# Mutating an antibody Fv against PaREP2b

The starting design is an antibody Fv, a paired VH and VL, modelled against PaREP2b from Thermoproteaceae, or possibly one domain of that protein. All structures and binding changes here are computed, not measured, and reflect how a model rates each predicted interface.

Target sequence: MRPPVKAVWTSRRKTPDGYYVVVLGLYAKEALGVEAKPAGRFYIYKTKSWQEVLRLINKARELGLDVRT

Starting Fv: VH: QVQLQESGPGLVKPSETLSLTCTVSGSSIEDDLFHWVRQPPGKGLEGLGVILINGFTEYNSALMSRVTISKDNSKSQVSLKMSSLTAADTAVYYCARFSVKDDELVWGQGTTVTVSS VL: DIQMTQSPSSLSASLGDRVTISCSASQGVRKGLNWYQQKPDGTVKLLIYYTSSLQSGVPSRFSGSGSGTDYTLTISSLQPEDIATYYCQQTYYDNGTFGGGTKLEIK

Backbone model:
């Protein structure tokens, strides 16, 4: 049995239109309870708030998700 | 208008390394995520791997020893390298781009690779 | 490895028919299921993600449903431009396995 995709990926860099981007596997998306757009087998969450990104990163680590920056 | 175009050698010999390029025109790709997917003749789609925004990769586990995906933001290009080719690697190869700006996943037109002596 | 089985592998239907295509997973995929359309010229686009969410610009005659291991794509009234091969893809486990495809033809 293959494990669920648990990855969360993000960086400090904003897109030109001012968004921070968080890339999520489906398991991570559901565990964090966020709405995100499909990007193939991954989901994209974006926000203008670095504090929201930090909240998601901290929650993801608390849940044992694989967080990469 | 943004366009994706795969390009590569067309014909490659067994045991050689395949090099493909997916070129994006009309947009930067720094914030984009890319998939490579292939389709052997008369068969279904097979994912090869993905490259994420800052260059992190995940590969199809059946192929990961032979596949490398890289992204060159300055050239707006994503590359696929696949070593140790056999006839079973004959396929149409697609790149697919998720544009974070546009919230849109778009597939390229595909490029045909034939592995034959 | 997770197996994705599509049925039927091909079908013919008349314009205006309701068409249903099935996708079965060897393990539950928790609604992580996308549908793609591949036109005869080889072009591919996303139709539906997360089982039932319609991608922007996709006609409302397309719909998806399912849970656990069993998922369906429905075309409520078949149009000429719907001639294509349809693929499901599970997005819950790594590798993102695709189904074998369903080729749809118009009678």
């Amino acid at each position: 049995m293959r494990p669920p995709v648990k990855a969360v990926w993000t960086s400090r860099r904003k897109t030109p239109d001012g968004y921070y981007v968080v890339v999520l596997g489906l398991y991570a998306k559901e565990a964090l309870g966020v709405e995100a757009k499909p990007a193939g087998r991954f989901y994209i969450y974006k926000t203008k708030s670095w504090q929201e990104v930090l909240r998601l990163i901290n929650k993801a680590r608390e849940l044992g998700l694989d967080v990469r920056t | 208008q943004v366009q994706l175009q795969e390009s590569g050698p067309g014909l490659v010999k067994p045991s050689e390394t395949l090099s493909l390029t997916c070129t994006v025109s009309g947009s930067s790709i720094e914030d984009d995520l890319f998939h490579w997917v292939r389709q052997p003749p008369g068969k279904g789609l097979e994912g090869l791997g993905v490259i994420l925004i800052n260059g992190f990769t995940e590969y199809n586990s059946a192929l990961m020893s032979r596949v490398t995906i890289s992204k060159d933001n300055s050239k707006s290009q994503v590359s696929l390298k696949m070593s140790s080719l056999t006839a079973a690697d004959t396929a149409v190869y697609y790149c697919a781009r998720f544009s974070v700006k546009d919230d849109e996943l778009v597939w390229g037109q595909g490029t045909t690779v034939t592995v034959s002596s | 490895d997770i197996q994705m089985t599509q049925s039927p592998s091909s079908l013919s239907a008349s314009l205006g028919d309701r068409v249903t295509i099935s996708c079965s997973a060897s393990q539950g995929v928790r609604k992580g299921l996308n549908w793609y359309q591949q036109k005869p010229d080889g072009t591919v686009k996303l139709l539906i993600y997360y089982t039932s969410s319609l991608q922007s610009g996709v006609p409302s005659r397309f719909s998806g449903s399912g849970s656990g291991t069993d998922y369906t794509l429905t075309i409520s009234s078949l149009q000429p431009e719907d001639i294509a091969t349809y693929y499901c893809q599970q997005t819950y486990y790594d590798n993102g396995t695709f189904g074998g495809g369903t080729k749809l033809e118009i009678k």

Residues are numbered sequentially along each chain, not by an antibody scheme. Those without a VH or VL label belong to the target.

The Fv straddles the target loop from K37 to F42. VH H35 and VL N34 hydrogen-bond to the loop's backbone, while VH F98 and VL Y49 lie against P38. On one side, CDR-H2 covers the strand residues W9, V21 and V23. On the other, VL Y50 and VL Y92 meet the helix bearing L26, Y27 and E30. Acidic Fv side chains form salt bridges with R2, R13 and K46.

Each mutant is compared with the parent sequence, the best design up to that point.

## 1. VH F98V and VL Y92I

The combination of VH F98V and VL Y92I is predicted to diminish binding sharply. In the parent, VH F98 in CDR-H3 contacts K37, P38, A39 and I44, while VL Y92 in CDR-L3 rests against P4, L26 and Y27. The mutant cannot be placed reliably on the target. Short, branched side chains may fail to replace these broad rings, though the loss cannot be assigned to either site.

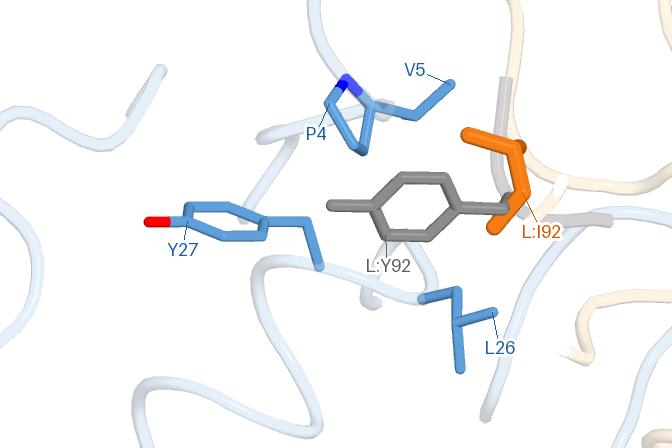
VL Y92I beside target P4, V5, L26 and Y27, with the old side chain in gray, the new one in orange and target residues in blue. Each close-up shows one of several predicted models, with close polar atoms joined by dashes; the discussion ignores those that don't recur across predictions.

## 2. VH F98L

On its own, VH F98L scores far below the parent. Leucine keeps the position hydrophobic, yet the model finds no convincing binding mode. The surface formed by P38, A39 and I44 seems to need the flat shape of a ring as well as a nonpolar partner.

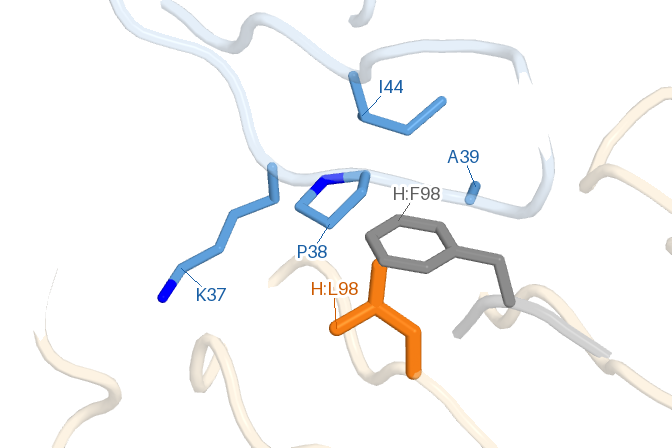
VH F98L with target K37, P38, A39 and I44.

## 3. VL N34Y and VL D94I

With VL N34Y and VL D94I, the Fv is predicted to bind much more weakly. The small amide of VL N34 in CDR-L1 hydrogen-bonds to the G40 backbone, and VL D94 in CDR-L3 pairs with R2. The mutant's placement is uncertain. Tyrosine may crowd the loop, and isoleucine cannot form a salt bridge, so either could be responsible.

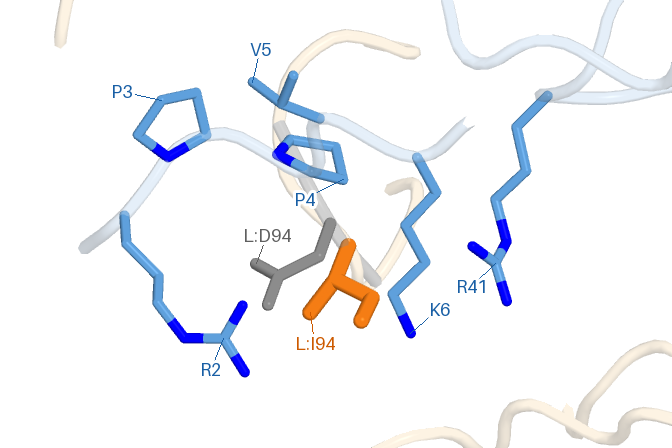
VL D94I among target residues R2 to K6 and R41.

## 4. VH N54L and VH E58Y

The CDR-H2 mutations VH N54L and VH E58Y are predicted to be harmless together, ranking about level with the parent. VH L54 still touches W9 but loses the asparagine's hydrogen bond to it. VH Y58 reaches P4 and F42, where glutamate made little contact. Meanwhile, VL Y92 loses its backbone hydrogen bond with V5. Gains and losses may cancel, and the parent is retained.

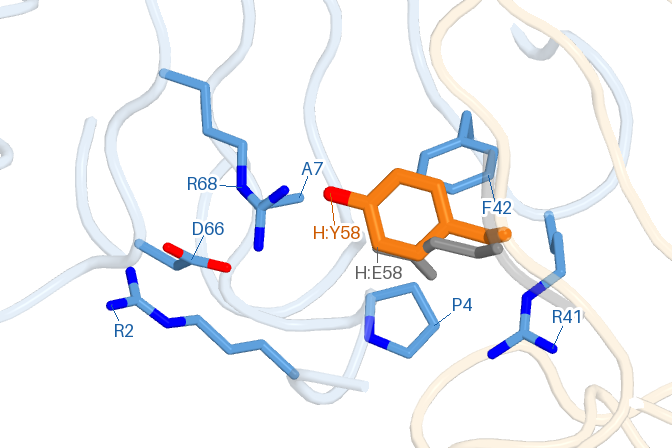
VH E58Y near target P4, A7, R41, F42 and R68.

## 5. VH F56N and VL Y92F

Pairing VH F56N with VL Y92F is predicted to boost binding. In CDR-H2, the ring of VH F56 lies against W9 and R68, whereas asparagine only grazes W9. VL F92 preserves the tyrosine's contacts with P4, L26 and Y27 and its backbone hydrogen bond with V5, so the hydroxyl appears dispensable. These contacts do not explain the gain or show which mutation supplies it. Both enter the parent sequence.

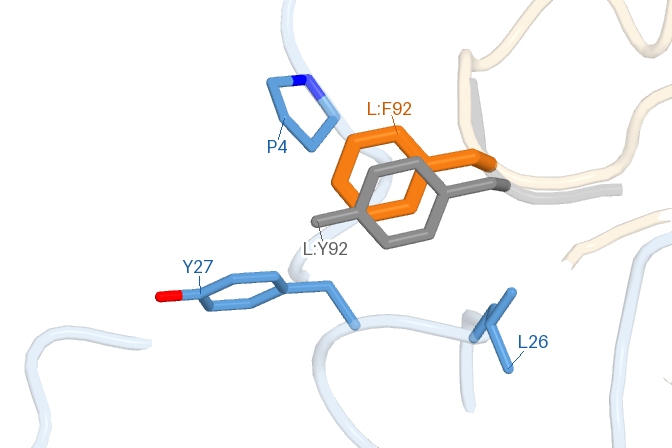
VL Y92F against target P4, L26 and Y27.

## 6. VH L33A and VH D103Y

The mutant carrying VH L33A and VH D103Y ranks far lower. In the current parent, VH L33 in CDR-H1 touches F42, and VH D103 in CDR-H3 lies along K37 and forms a salt bridge with K46. No dependable complex emerges for the mutant. Alanine gives up nonpolar surface and tyrosine removes a charge between lysines, and either change could be costly.

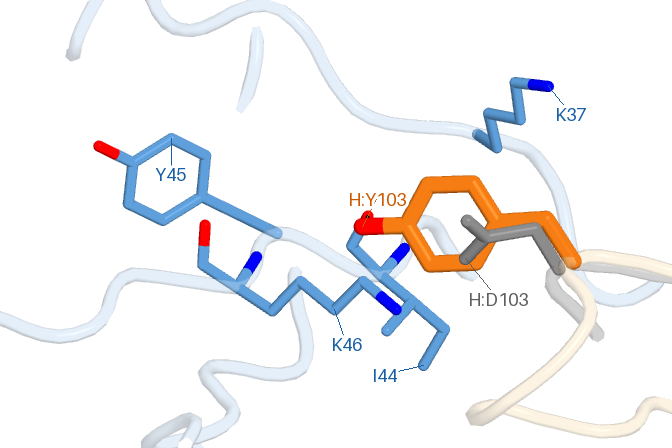
VH D103Y near target K37, I44, Y45 and K46.

## 7. VL Y49I

The framework mutation VL Y49I is predicted to be very harmful. Isoleucine still touches P38, as tyrosine does, but contacts shift elsewhere, and the hydrogen bonds from VH E30 to R13 and VH S61 to R2 disappear. Aromatic rings stack well against proline, so the tyrosine may help set the orientation of the whole Fv.

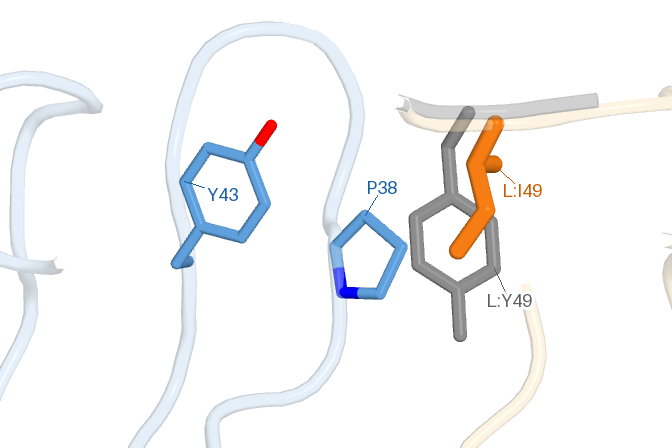
VL Y49I with target P38 and Y43.

## 8. VH F98W

VH F98W scores far below the parent. Tryptophan is aromatic like the phenylalanine it replaces, yet the mutant has no well-defined position on the target. Its fused rings are probably too large for the space beside P38, A39 and I44. Together with the leucine result, this suggests a site selective for both size and shape.

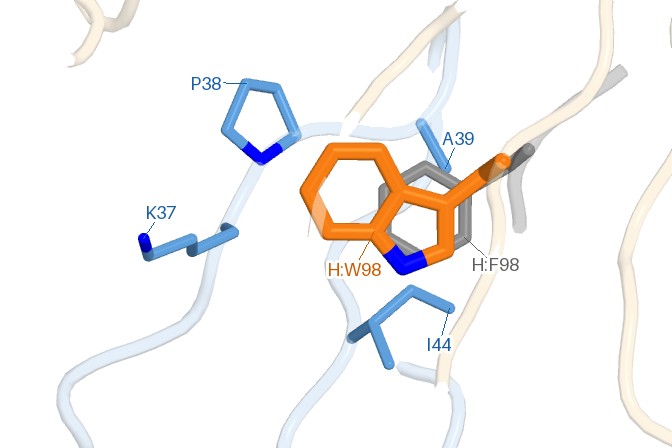
VH F98W beside target K37, P38, A39 and I44.

## 9. VH V100I

A large drop in binding is predicted for VH V100I in CDR-H3. Like valine, isoleucine touches V21 and hydrogen-bonds through its backbone to K46. It also reaches I44, while VH L33 loses contact with F42. These small changes do not account for so large a loss, although the extra carbon may strain a snug fit.

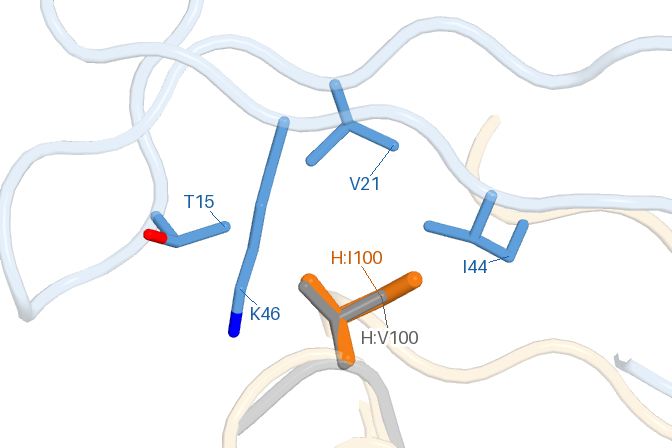
VH V100I among target T15, V21, I44 and K46.

## 10. VH V100Y and VL N34R

Introducing VH V100Y with VL N34R is predicted to diminish binding greatly. Both replace compact residues, one beside V21 and the other bonded to the G40 backbone, and the model cannot settle on an arrangement. Crowding is plausible at either site, and arginine also brings positive charge to an already basic surface. The two effects cannot be separated.

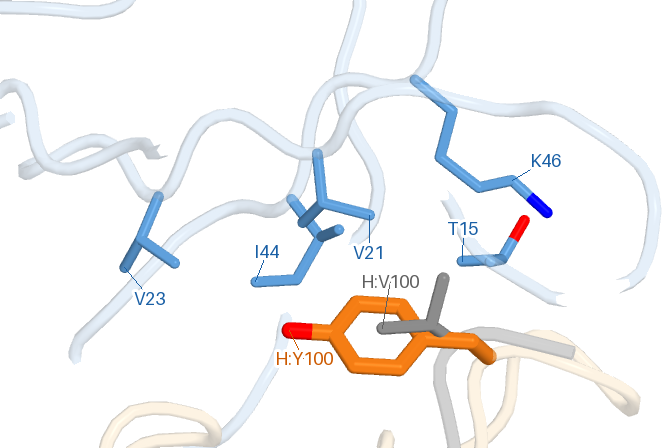
VH V100Y near target T15, V21, V23, I44 and K46.

## 11. VL G32E

With VL G32E in CDR-L1, the Fv is predicted to bind far more weakly. The parent's glycine only brushes L26, and the mutant yields no trustworthy complex. A residue with little contact may still matter by leaving room: glutamate would put both bulk and charge beside a hydrophobic helix residue.

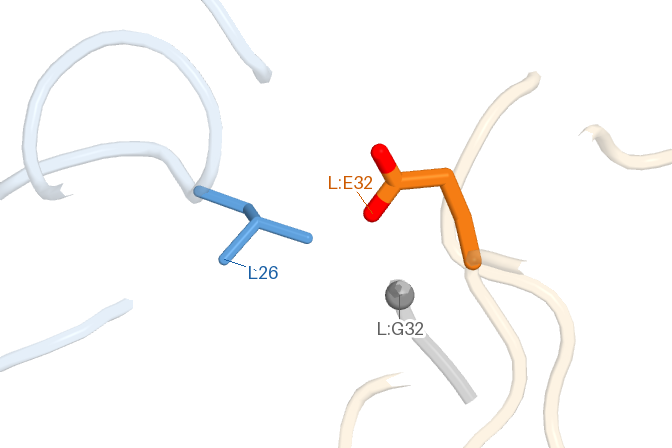
VL G32E next to target L26.

## 12. VH N54E

The mutation VH N54E is predicted to be helpful. In this parent, the asparagine makes only marginal contact with W9 and T69. The longer glutamate lies against S11, hydrogen-bonds to it and forms a salt bridge with R13. Added reach and complementary charge probably outweigh the accompanying loss of contact between VH L33 and F42. VH E54 joins the parent sequence.

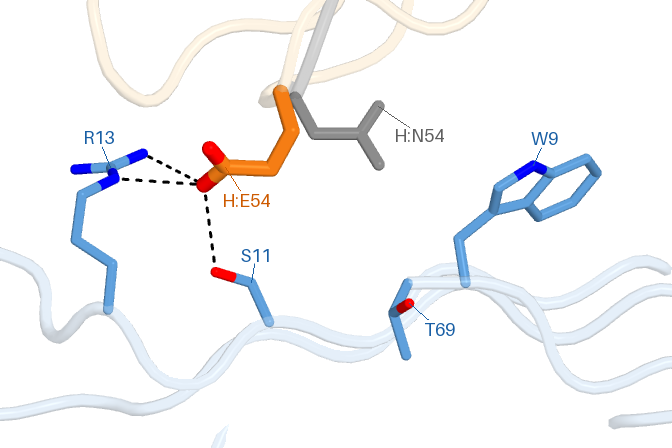
VH N54E with target W9, S11, R13 and T69.

## 13. VH H35Q and VH E54D

Together, VH H35Q and VH E54D rank far lower than the new parent. In CDR-H1, VH H35 hydrogen-bonds to the A39 backbone and touches F42, but glutamine does neither and scarcely meets G40. Aspartate keeps the charge of VH E54 yet loses S11 and R13, presumably because it is shorter. Either loss could drive the result, and a new hydrogen bond from VL T91 to Y43 does not offset it.

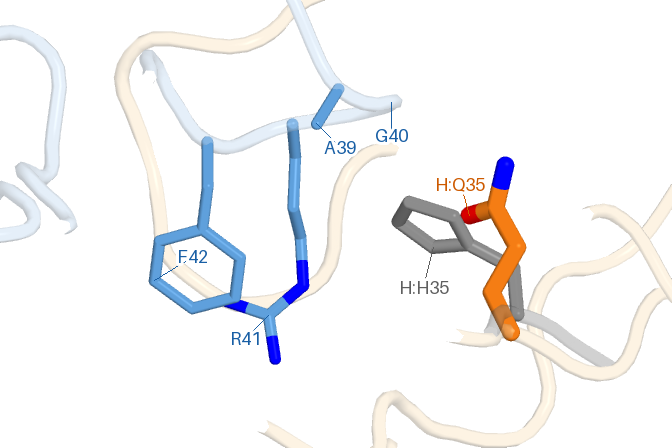
VH H35Q beside target A39, G40, R41 and F42.

## 14. VH L52K and VH D103E

Combining VH L52K and VH D103E is predicted to be severely harmful. The parent sets VH L52 of CDR-H2 against W9 and pairs VH D103 with K46, while the mutant's binding mode is unresolved. Lysine may bury a charge on a hydrophobic patch, and glutamate may be too long for the salt bridge. This pair does not show whether glutamate alone is tolerated.

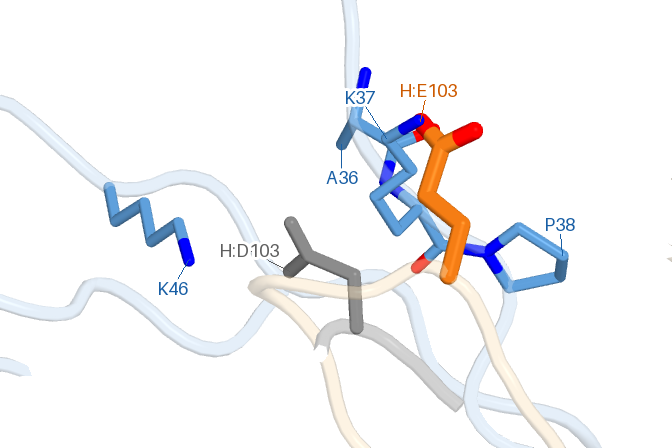
VH D103E near target A36, K37, P38 and K46, with the mutant laid onto the parent's pose.

## 15. VH E58K

The charge reversal VH E58K scores far below the parent. Though peripheral in the starting design, VH E58 now lies against W9 and F42 and forms a salt bridge with R68. With lysine, the Fv cannot be docked with confidence. Since tyrosine was tolerated here in an earlier double mutant, repulsion from R68 may matter more than the missing acid.

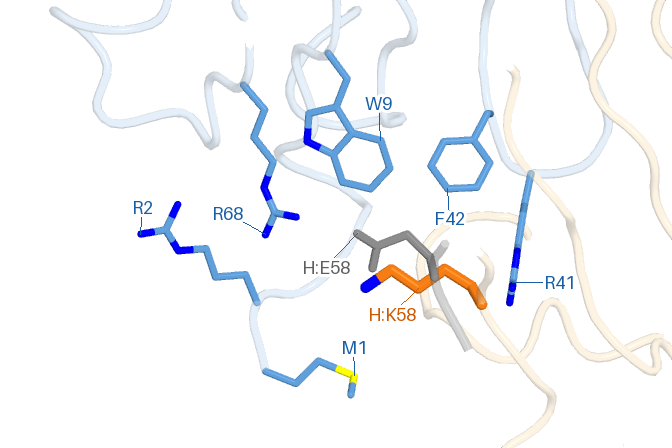
VH E58K near target R2, W9, R41, F42 and R68.

## 16. VH F98Y

The VH F98Y mutant is predicted to bind more tightly. Tyrosine keeps the phenylalanine's contacts with P38, A39 and I44, consistent with a preference for a single six-membered ring. Contacts also reshuffle around the target's N terminus, with VL D94 gaining P3 and P4 as VL F92 loses P4. No hydrogen bond appears for the hydroxyl, so the source of the gain is unclear. VH Y98 is carried forward.

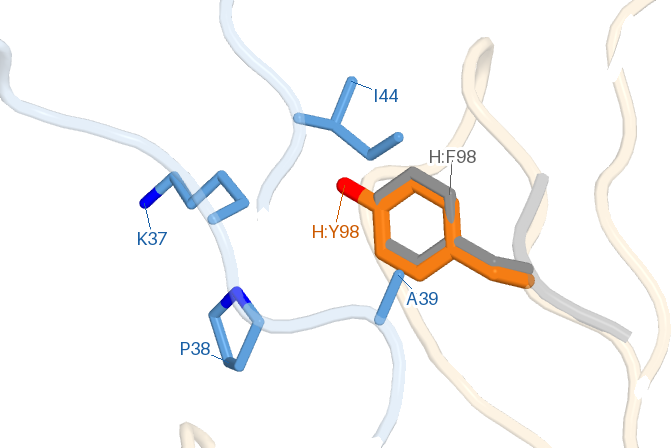
VH F98Y against target K37, P38, A39 and I44.

## 17. VL Q55M and VL T91V

Adding VL Q55M and VL T91V is predicted to boost binding. In CDR-L2, methionine settles against P38, which glutamine hardly reaches. In CDR-L3, valine keeps the threonine's contact with R41 while exchanging a hydroxyl for a methyl group. VH H35 and VH V50 also gain contact with G40 and R41, respectively. A closer, less polar fit around the loop may explain the joint benefit, and both mutations enter the parent sequence.

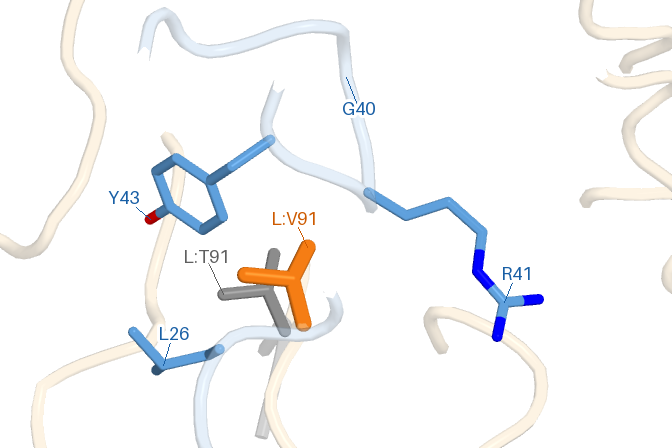
VL T91V with target L26, G40, R41 and Y43.

## 18. VL G96L

VL G96L in CDR-L3 ranks far lower than the parent. Leucine presses against R41, which glycine only skims, and VH H35 and VL D94 also gain contacts with that arginine. The added contacts do not explain the loss. Glycine may allow a backbone shape, or leave space, that the interface needs.

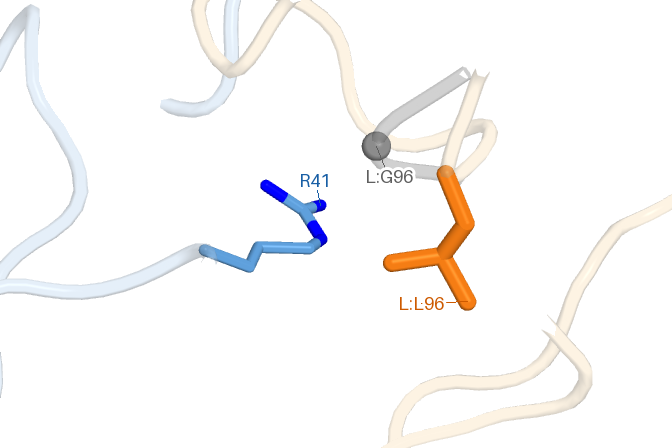
VL G96L beside target R41.

## The resulting design

The best design is mutant 17, which carries VH N54E, F56N and F98Y with VL Q55M, T91V and Y92F. It ranks far higher than the starting design, and its interface is modelled with confidence.

Final Fv: VH: QVQLQESGPGLVKPSETLSLTCTVSGSSIEDDLFHWVRQPPGKGLEGLGVILIEGNTEYNSALMSRVTISKDNSKSQVSLKMSSLTAADTAVYYCARYSVKDDELVWGQGTTVTVSS VL: DIQMTQSPSSLSASLGDRVTISCSASQGVRKGLNWYQQKPDGTVKLLIYYTSSLMSGVPSRFSGSGSGTDYTLTISSLQPEDIATYYCQQVFYDNGTFGGGTKLEIK

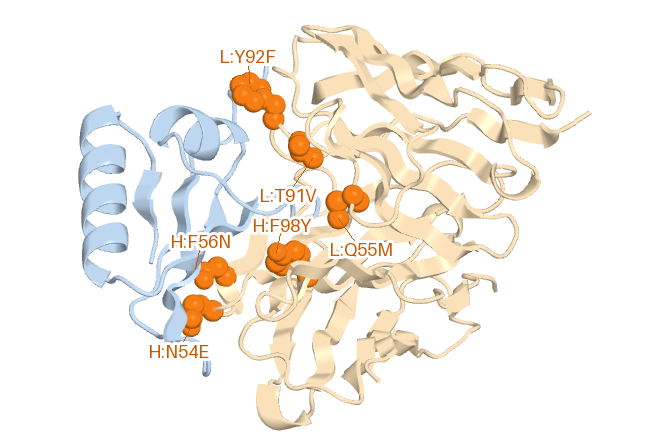
The final complex, with the target in pale blue, the Fv in pale orange and side chains that differ from the start as orange spheres.

## What the predictions favor against PaREP2b

The predictions favor a close fit around the target loop from K37 to F42. A single aromatic ring suits VH 98, with tyrosine ahead of phenylalanine, and tyrosine is preferred to isoleucine at VL 49. VH H35 and VL N34 supply hydrogen bonds to the loop backbone, while the nonpolar pair VL M55 and VL V91 flanks P38 and R41. Beyond the loop, VH L52 covers W9, the compact VH V100 meets V21, and VL F92 lies against L26 and Y27.

Around this core, the favored designs match basic target residues with acids: VH E54 with R13, VH E58 with R68, VH D103 with K46, and VL D94 with R2 and R41. The evidence is most direct at VH 54 and VH 58, since the other two positions change only in double mutants.

The predictions disfavor leucine or tryptophan at VH 98, extra bulk at VH 100, positive charge at VH 58, and large side chains in place of the glycines at VL 32 and VL 96. Above all, they favor side chains of the appropriate size and shape over those that merely add contacts.